Side-chain changes in an antibody Fv modelled against a Bacillaceae glutaredoxin

The target was glutaredoxin from Bacillaceae, with the sequence: MEVIVFSAKSCGFCHQQSEFLKRNGVEFIEKDVMADKTVFQEFQSLGGTGTPFTIVKRDGAIASKITGFNKDKLVQDLGIEELNG

The starting Fv, numbered sequentially along each chain, was: VH: QVQLQQSGAELVKPGASVKLSCKASGYDVTRSFIQWVKQRPGQGLEWIGEILSYFRKINYNQKFKGKATLTVDTSSSTAYMQLSSLTSEDSAVYYCANDQLSKSYWGQGTTLTVSS VL: DVVMTQTPLSLPVSLGDQASISCRSSQSAVDSDGDYYLHWYLQKPGQSPKLLIYKASNRASGVPDRFSGSGSGTDFTLKISRVEAEDLGVYFCSQVTADSTTFGGGTKLEIK

Here is the predicted structure of the unmutated complex.
Amino acid sequence: MEVIVFSAKSCGFCHQQSEFLKRNGVEFIEKDVMADKTVFQEFQSLGGTGTPFTIVKRDGAIASKITGFNKDKLVQDLGIEELNG
Amino acid sequence: QVQLQQSGAELVKPGASVKLSCKASGYDVTRSFIQWVKQRPGQGLEWIGEILSYFRKINYNQKFKGKATLTVDTSSSTAYMQLSSLTSEDSAVYYCANDQLSKSYWGQGTTLTVSS
Amino acid sequence: DVVMTQTPLSLPVSLGDQASISCRSSQSAVDSDGDYYLHWYLQKPGQSPKLLIYKASNRASGVPDRFSGSGSGTDFTLKISRVEAEDLGVYFCSQVTADSTTFGGGTKLEIK
């Protein structure tokens, strides 16, 4: 499973989602749509309309596209389990 | 359905400034890069710069820093390019364009003539 | 700074000929996923440029299959398998980087 998150440094929900994924032990690649025009064009071509925008790949194919910081969909699509600490 | 409508031809004197407009319809102008391109008569295309107002991101060709200023008015869905300290070298057709990778939308061009 | 070199500058053809236009970049156009952000445009007389090929080899919507793009690294080619009258005009390649776009000098496709 590969998780790609399109984000921007000025995006508050991007920071919240990043912290949520880290707390739940999810590895992800973060791509800054403001730093690289080609990253922004990739984001748009995948249907991105706002950040964060999360792509979940399984076996090299896109399994999920998640717009915004949507905890319920992230838990469902990433198979997140709560960890007792 | 996506359309970029540019302002009409301009005839200006050297040393003046001009503000060219590019009205967008059929999409949200603030969420895509609007690029500006210069084409002198019989010459190729020269990229001036681009603006993505949603993220307040502006990229300029170094050659045009100080010459061109790019803005977007979100209430009118219009991108603007101001050209300052005009000389005859600024006489050209200027295009605005929305480049969405697999789709590219161009305005019809605005002819600027700088004449003494 | 990226420098784009197109050859030839002028390409006289007869209708029905194959045409081949070369674009060389001083810097690789590859993104983080290994894709090439190298595009081709056609500008017909009196018109704005129109996208033909994006990311080296993908035809834009409505572009006939007689147009094909290929190449990798810094060397790219646009081919027209059978030139038609509506194909005449000036062809530009362009390279997109993280913060800029650069156009090639253009190739004029014209009748012999």

All structures and binding outcomes described here were computed, and none was measured.

The predicted effect of VH L52->F on binding was a reduction relative to the starting design, which served as the current lead. L52, in CDR-H2, had packed against target F40. Phenylalanine kept the position hydrophobic, but the variant could not be placed reliably on the target, so the cause remained unclear.

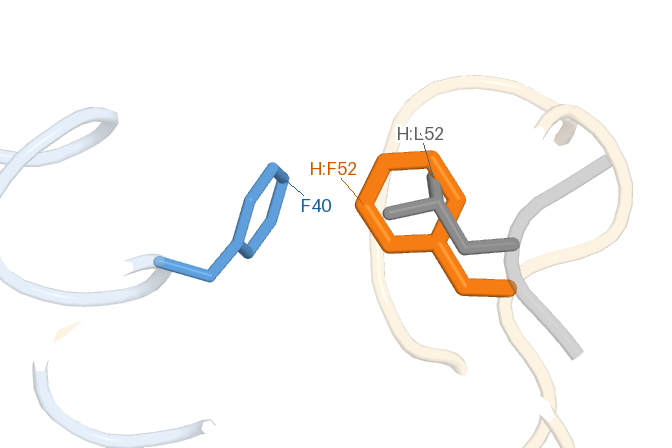
VH L52->F is shown beside target F40, with the old side chain in gray, the new one in orange and target residues in blue. Dashes in these pictures mark polar contacts in a single prediction; the text goes by what most predictions agree on, which may be fewer bonds.

The binder carrying VL T97->G was predicted to match the current lead, which was retained. Threonine and glycine alike only grazed target K37 and T38, suggesting that this CDR-L3 side chain contributed little. New hydrogen bonds from VH D99 to target Q41 and from the VL S100 backbone to target K37 brought no net benefit.

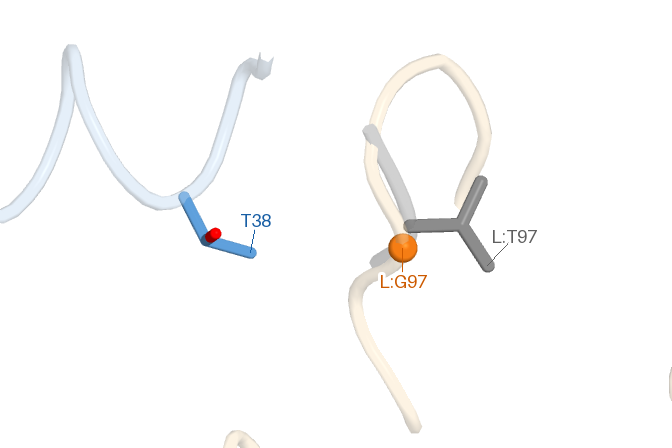
VL T97->G is shown with target T38.

The VH L52->F/VL T97->S variant was expected to be less able to bind than the current lead. No dependable pose emerged. Since VL T97 had been peripheral and VH L52->F had been unfavorable alone, the change beside target F40 was the likelier cause.

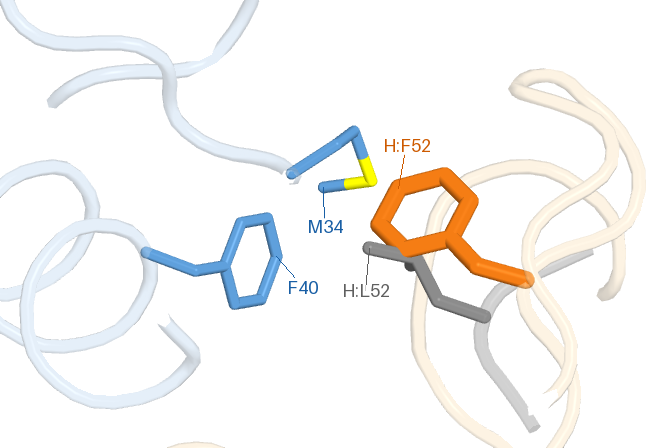
VH L52->F is shown with target M34 and F40.

For VH F55->H/VL D31->L, the modelled association was disfavored relative to the current lead. F55, in CDR-H2, had covered a hydrophobic patch of target V33, M34 and F40, whereas VL D31 had scarcely reached target T38. The more polar histidine may have suited that patch poorly, but the pose was uncertain and the changes were not separated.

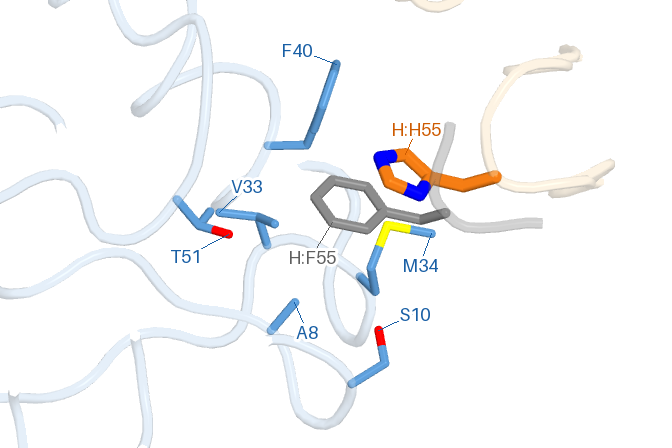
VH F55->H is shown among target A8, S10, V33, M34, F40 and T51.

With VL A98->Y, the predicted outcome was a loss of affinity. A98, in CDR-L3, had rested against target D36 and formed a backbone-to-backbone hydrogen bond with target K37. So close an approach may have left little room for a tyrosine ring, although no reliable pose was available to confirm this.

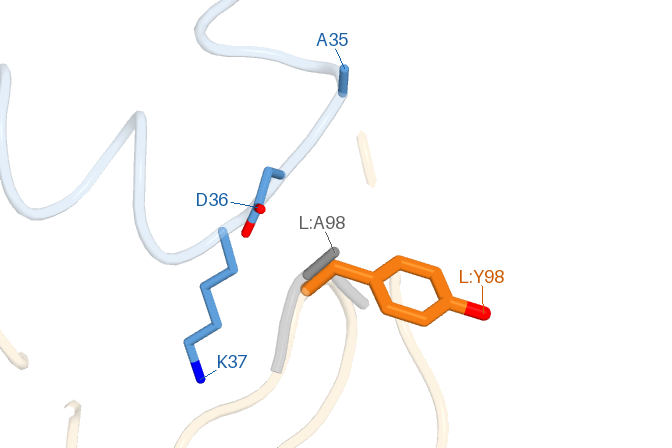
VL A98->Y is shown with target A35, D36 and K37.

The computed effect of VH E50->V on binding was a large reduction. E50, in CDR-H2, had packed against target K37 and formed a salt bridge with it. Valine, shorter and uncharged, could not pair with the lysine. The variant had no well-defined pose, but the size of the loss from one change suggested that this charge pair anchored the interface.

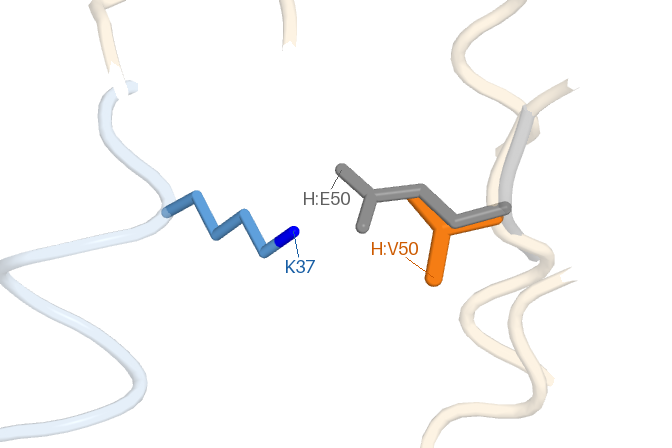
VH E50->V is shown with target K37, the variant being overlaid on the earlier design's pose.

The binder carrying VH F33->L was predicted to perform about as well as the current lead and did not replace it. Leucine preserved this CDR-H1 position's packing on target K37 and F40, so an aromatic ring appeared unnecessary. VH L101 gained contact with target Q41 and the VL S100 backbone bonded to target K37, while VH S32 lost its hydrogen bond to target Q44.

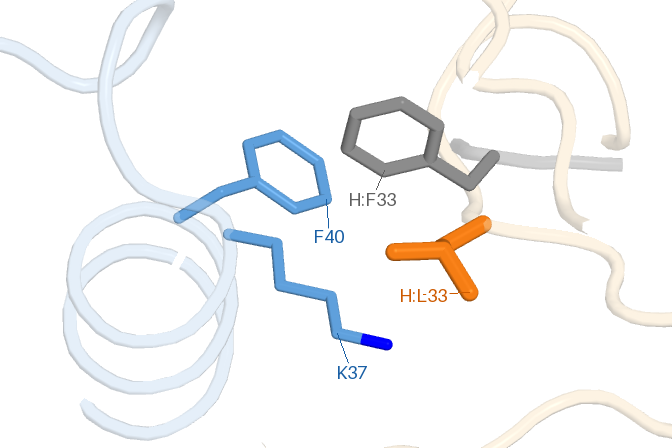
VH F33->L is shown with target K37 and F40.

The VH F55->L/VH L101->Y variant was expected to bind less well than the current lead. It removed the ring from the patch at target V33, M34 and F40 and enlarged a CDR-H3 residue that had only brushed target Q41 and S45. The pose was unresolved. Both unfavorable variants at VH 55 were consistent with a preference for phenylalanine, although each carried a second change.

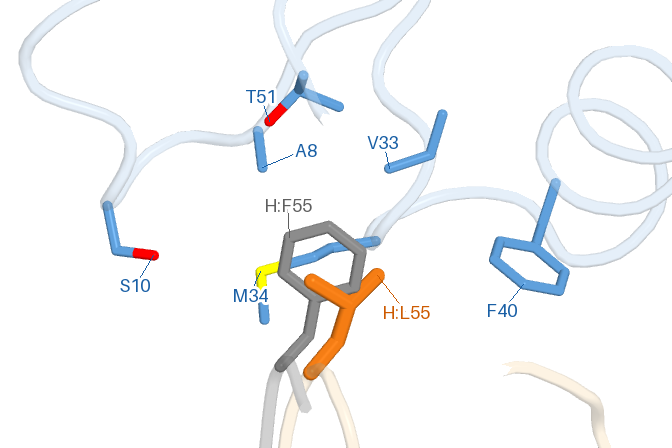
VH F55->L is shown among target A8, S10, V33, M34, F40 and T51.

For VH R31->L/VH F33->W/VL D33->Y, the modelled association was strongly disfavored. VH R31, in CDR-H1, had formed hydrogen bonds with target Q44 and the target T49 backbone, and VH F33 had packed on target K37 and F40. VL D33, in CDR-L1, had made a salt bridge with target K31, despite lying near the like-charged target E42. Crowding by tryptophan or loss of the salt bridge could have contributed, but no change was isolated and no credible pose was obtained.

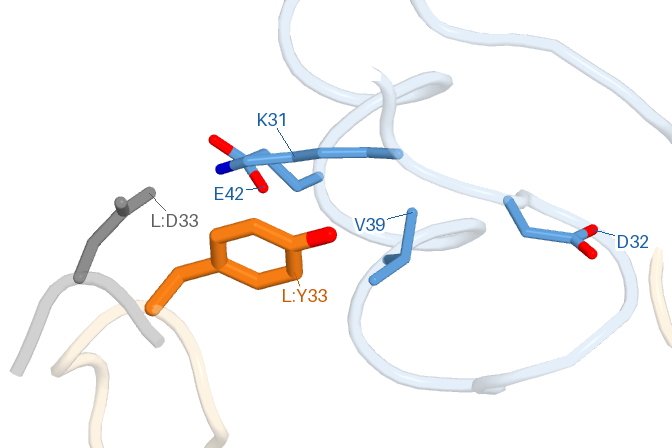
VL D33->Y is shown with target K31, D32, V39 and E42, the variant being overlaid on the earlier design's pose.

With VH R31->W/VL V96->Q, the prediction was essentially no change in affinity, and the current lead stood. Tryptophan packed on target F40, F43 and T49, kept the backbone bond to target Q44, and bonded to the backbone of target G48 instead of T49. Glutamine, in CDR-L3, lay against target K37 as valine had. The surrounding contacts shifted as they had with VH F33->L. Why the added packing yielded no gain was not evident.

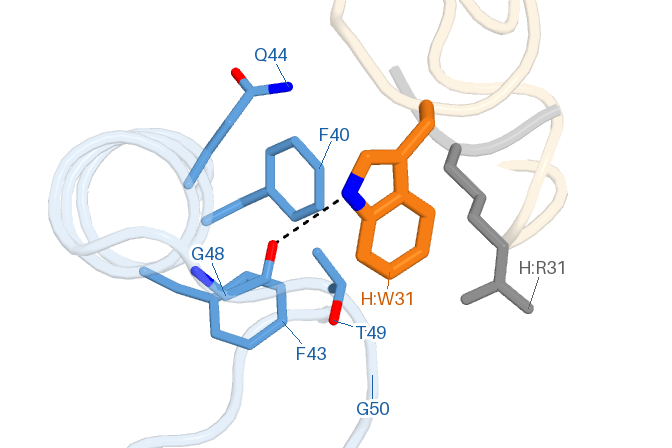
VH R31->W is shown with target F40, F43, Q44, G48, T49 and G50.

The predicted effect of VH F33->M on binding was an improvement, and this variant became the current lead. Methionine retained the packing on target K37 and F40 and also reached target Q41. The shifts at VH S32, VH L101 and VL S100 matched those seen with leucine, so the advantage probably came from the longer, flexible side chain fitting along the target helix.

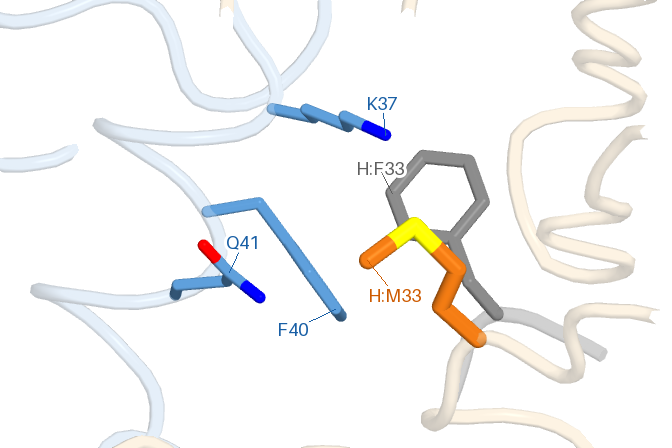
VH F33->M is shown with target K37, F40 and Q41.

The binder carrying VH R31->S/VH S32->I/VH M33->E was predicted to underperform the current lead. It gave up the arginine that had bonded to the target T49 backbone, enlarged a serine now only loosely near target F40 and Q44, and replaced methionine with an acid. A charge against target F40 was plausibly costly, but the pose was indeterminate and the changes could not be judged individually.

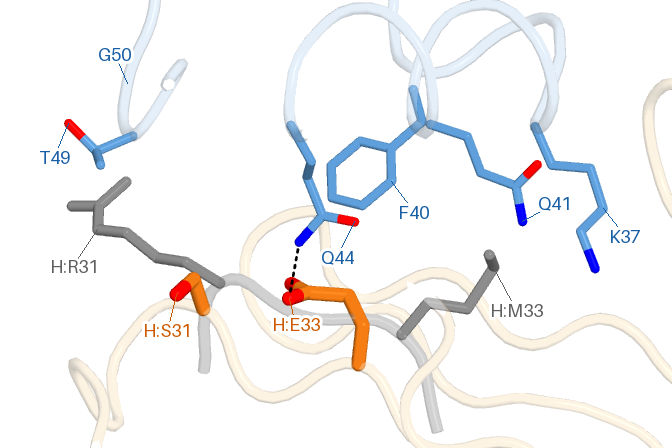
VH M33->E and VH R31->S are shown with target K37, F40, Q41, Q44, T49 and G50.

The VH R31->G/VH L52->W/VL Y37->T variant was expected to bind about as well as the current lead and was not carried forward. Glycine lost the hydrogen bonds of VH R31, while tryptophan extended the packing at VH 52 from target F40 to V33, M34 and K37. Threonine, in CDR-L1, kept contact with target T38. VH N98 and VL S32 gained hydrogen bonds to target Q44 and K31, respectively, and VL S100 lost its bond to target K37. Gains and losses may have cancelled. Because tryptophan was accommodated here, bulk alone did not explain the earlier result with phenylalanine.

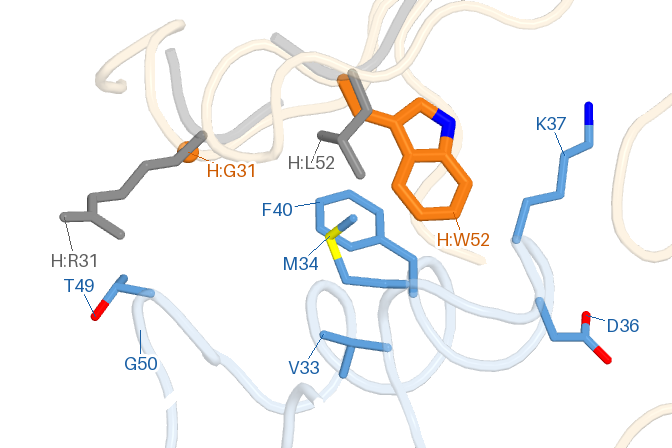
VH L52->W and VH R31->G are shown with target V33, M34, D36, K37, F40, T49 and G50.

For VH R31->W, the modelled association was favored over the current lead, and the change was adopted. The indole packed on target F43, T49 and G50 while preserving a hydrogen bond to the T49 backbone, a dual role suited to a broad ring with an NH donor. The backbones of VH M33 and D99 now bonded to target Q44. The earlier neutral variant with this tryptophan had contained VH F33 and VL Q96, so the benefit apparently depended on context.

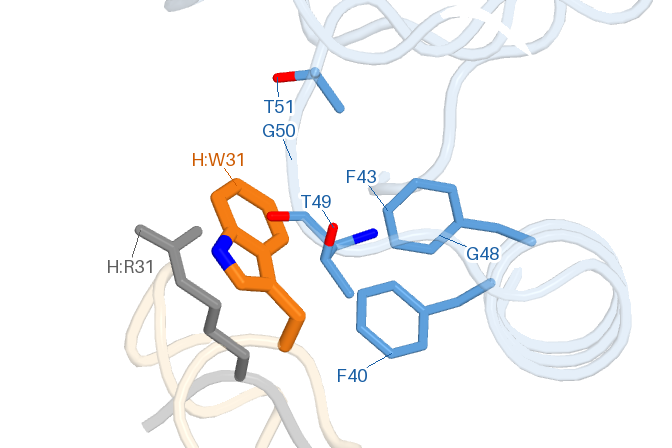
VH R31->W is shown with target F40, F43, G48, T49, G50 and T51.

With VL A29->Y/VL Y37->W, the predicted outcome was a gain of affinity, and both CDR-L1 changes entered the current lead. A29 had made no persistent contact, whereas tyrosine hydrogen-bonded to target D36 and packed on target T38. Tryptophan extended the packing at VL 37 from target T38 to Q41. The VH D99 backbone also bonded to target Q41, while VH L101 lost contact with it. The larger aromatics probably covered the start of the helix more fully, although their separate contributions were unknown.

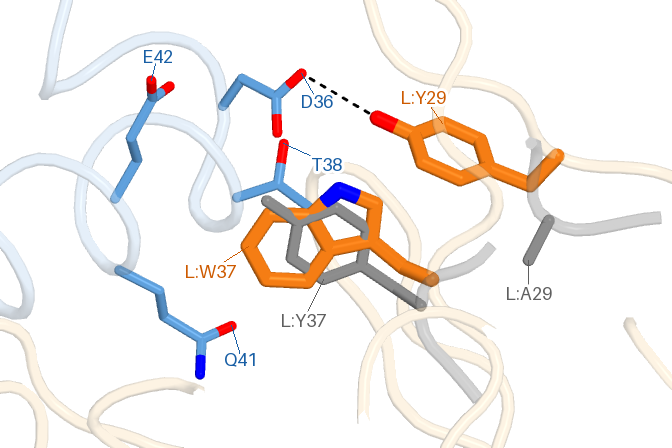
VL Y37->W and VL A29->Y are shown with target D36, T38, Q41 and E42.

The computed effect of VH D99->P/VH L101->A/VH S102->N on binding was an improvement, making this the current lead. In CDR-H3, proline kept the backbone bond to target Q44 and packed on target Q41 instead of bonding to it. Alanine gave up leucine's packing on target S45 but formed a backbone-to-backbone bond with target Q41, and asparagine, unlike serine, came lightly against target S45. VH Q100 gained packing on target S45, as did VL V96 on target T38. A stiffer, less bulky loop may have settled closer to the helix, but no single change could be credited.

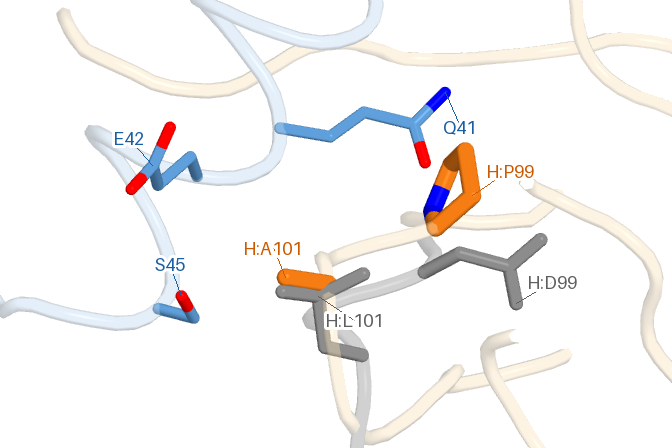
VH L101->A and VH D99->P are shown with target Q41, E42 and S45.

The binder carrying VH L52->I was predicted to equal the current lead, which was kept. Isoleucine packed on target F40 as leucine had, although VH F55 lost its own contact with that residue. Either branched aliphatic side chain appeared adequate.

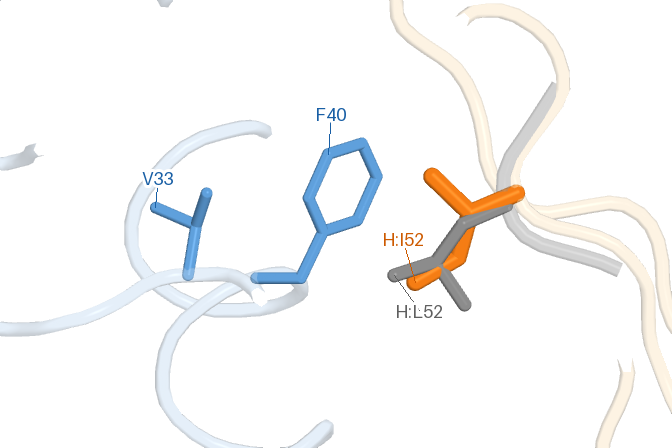
VH L52->I is shown with target V33 and F40.

The best design therefore carried VH R31->W/F33->M/D99->P/L101->A/S102->N and VL A29->Y/Y37->W. It had a confidently modelled interface and was predicted to bind far better than the starting Fv.

Its sequence was: VH: QVQLQQSGAELVKPGASVKLSCKASGYDVTWSMIQWVKQRPGQGLEWIGEILSYFRKINYNQKFKGKATLTVDTSSSTAYMQLSSLTSEDSAVYYCANPQANKSYWGQGTTLTVSS VL: DVVMTQTPLSLPVSLGDQASISCRSSQSYVDSDGDYWLHWYLQKPGQSPKLLIYKASNRASGVPDRFSGSGSGTDFTLKISRVEAEDLGVYFCSQVTADSTTFGGGTKLEIK

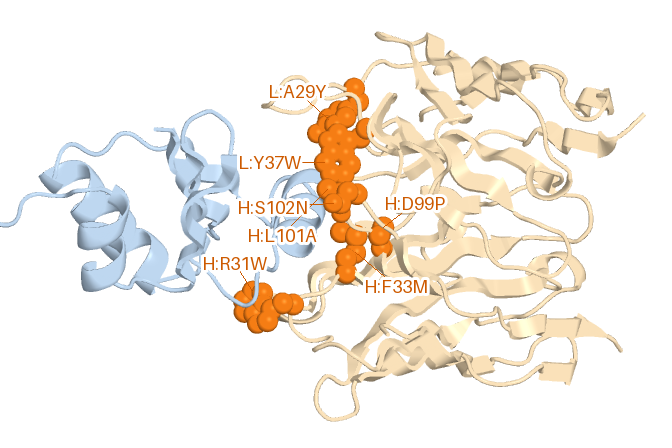
The final complex is shown with the target in pale blue, the binder in pale orange and the side chains that differ from the start as orange spheres.

Taken together, the predictions favored a binder built around the target helix from K37 to S45. Target K37 called for an acidic partner at VH E50, supported by hydrogen bonds from VL A98, S100 and T101. Target F40 and the adjoining V33 and M34 suited hydrophobic side chains, with methionine at VH 33, leucine or isoleucine at VH 52 and phenylalanine at VH 55. Tryptophan at VH 31 suited target F43, T49 and G50, and the aromatic pair VL Y29 and W37 covered target T38 while reaching D36 and Q41. Target Q41 and Q44 were well served by backbone hydrogen bonds from a CDR-H3 containing P99 and A101.

The predictions argued most clearly against removing the charge at VH 50, and also against tyrosine at VL 98 and phenylalanine at VH 52. On the weaker evidence of combined changes, they discouraged replacing VH F55, placing tryptophan or an acid at VH 33, and giving up the salt bridge between VL D33 and target K31.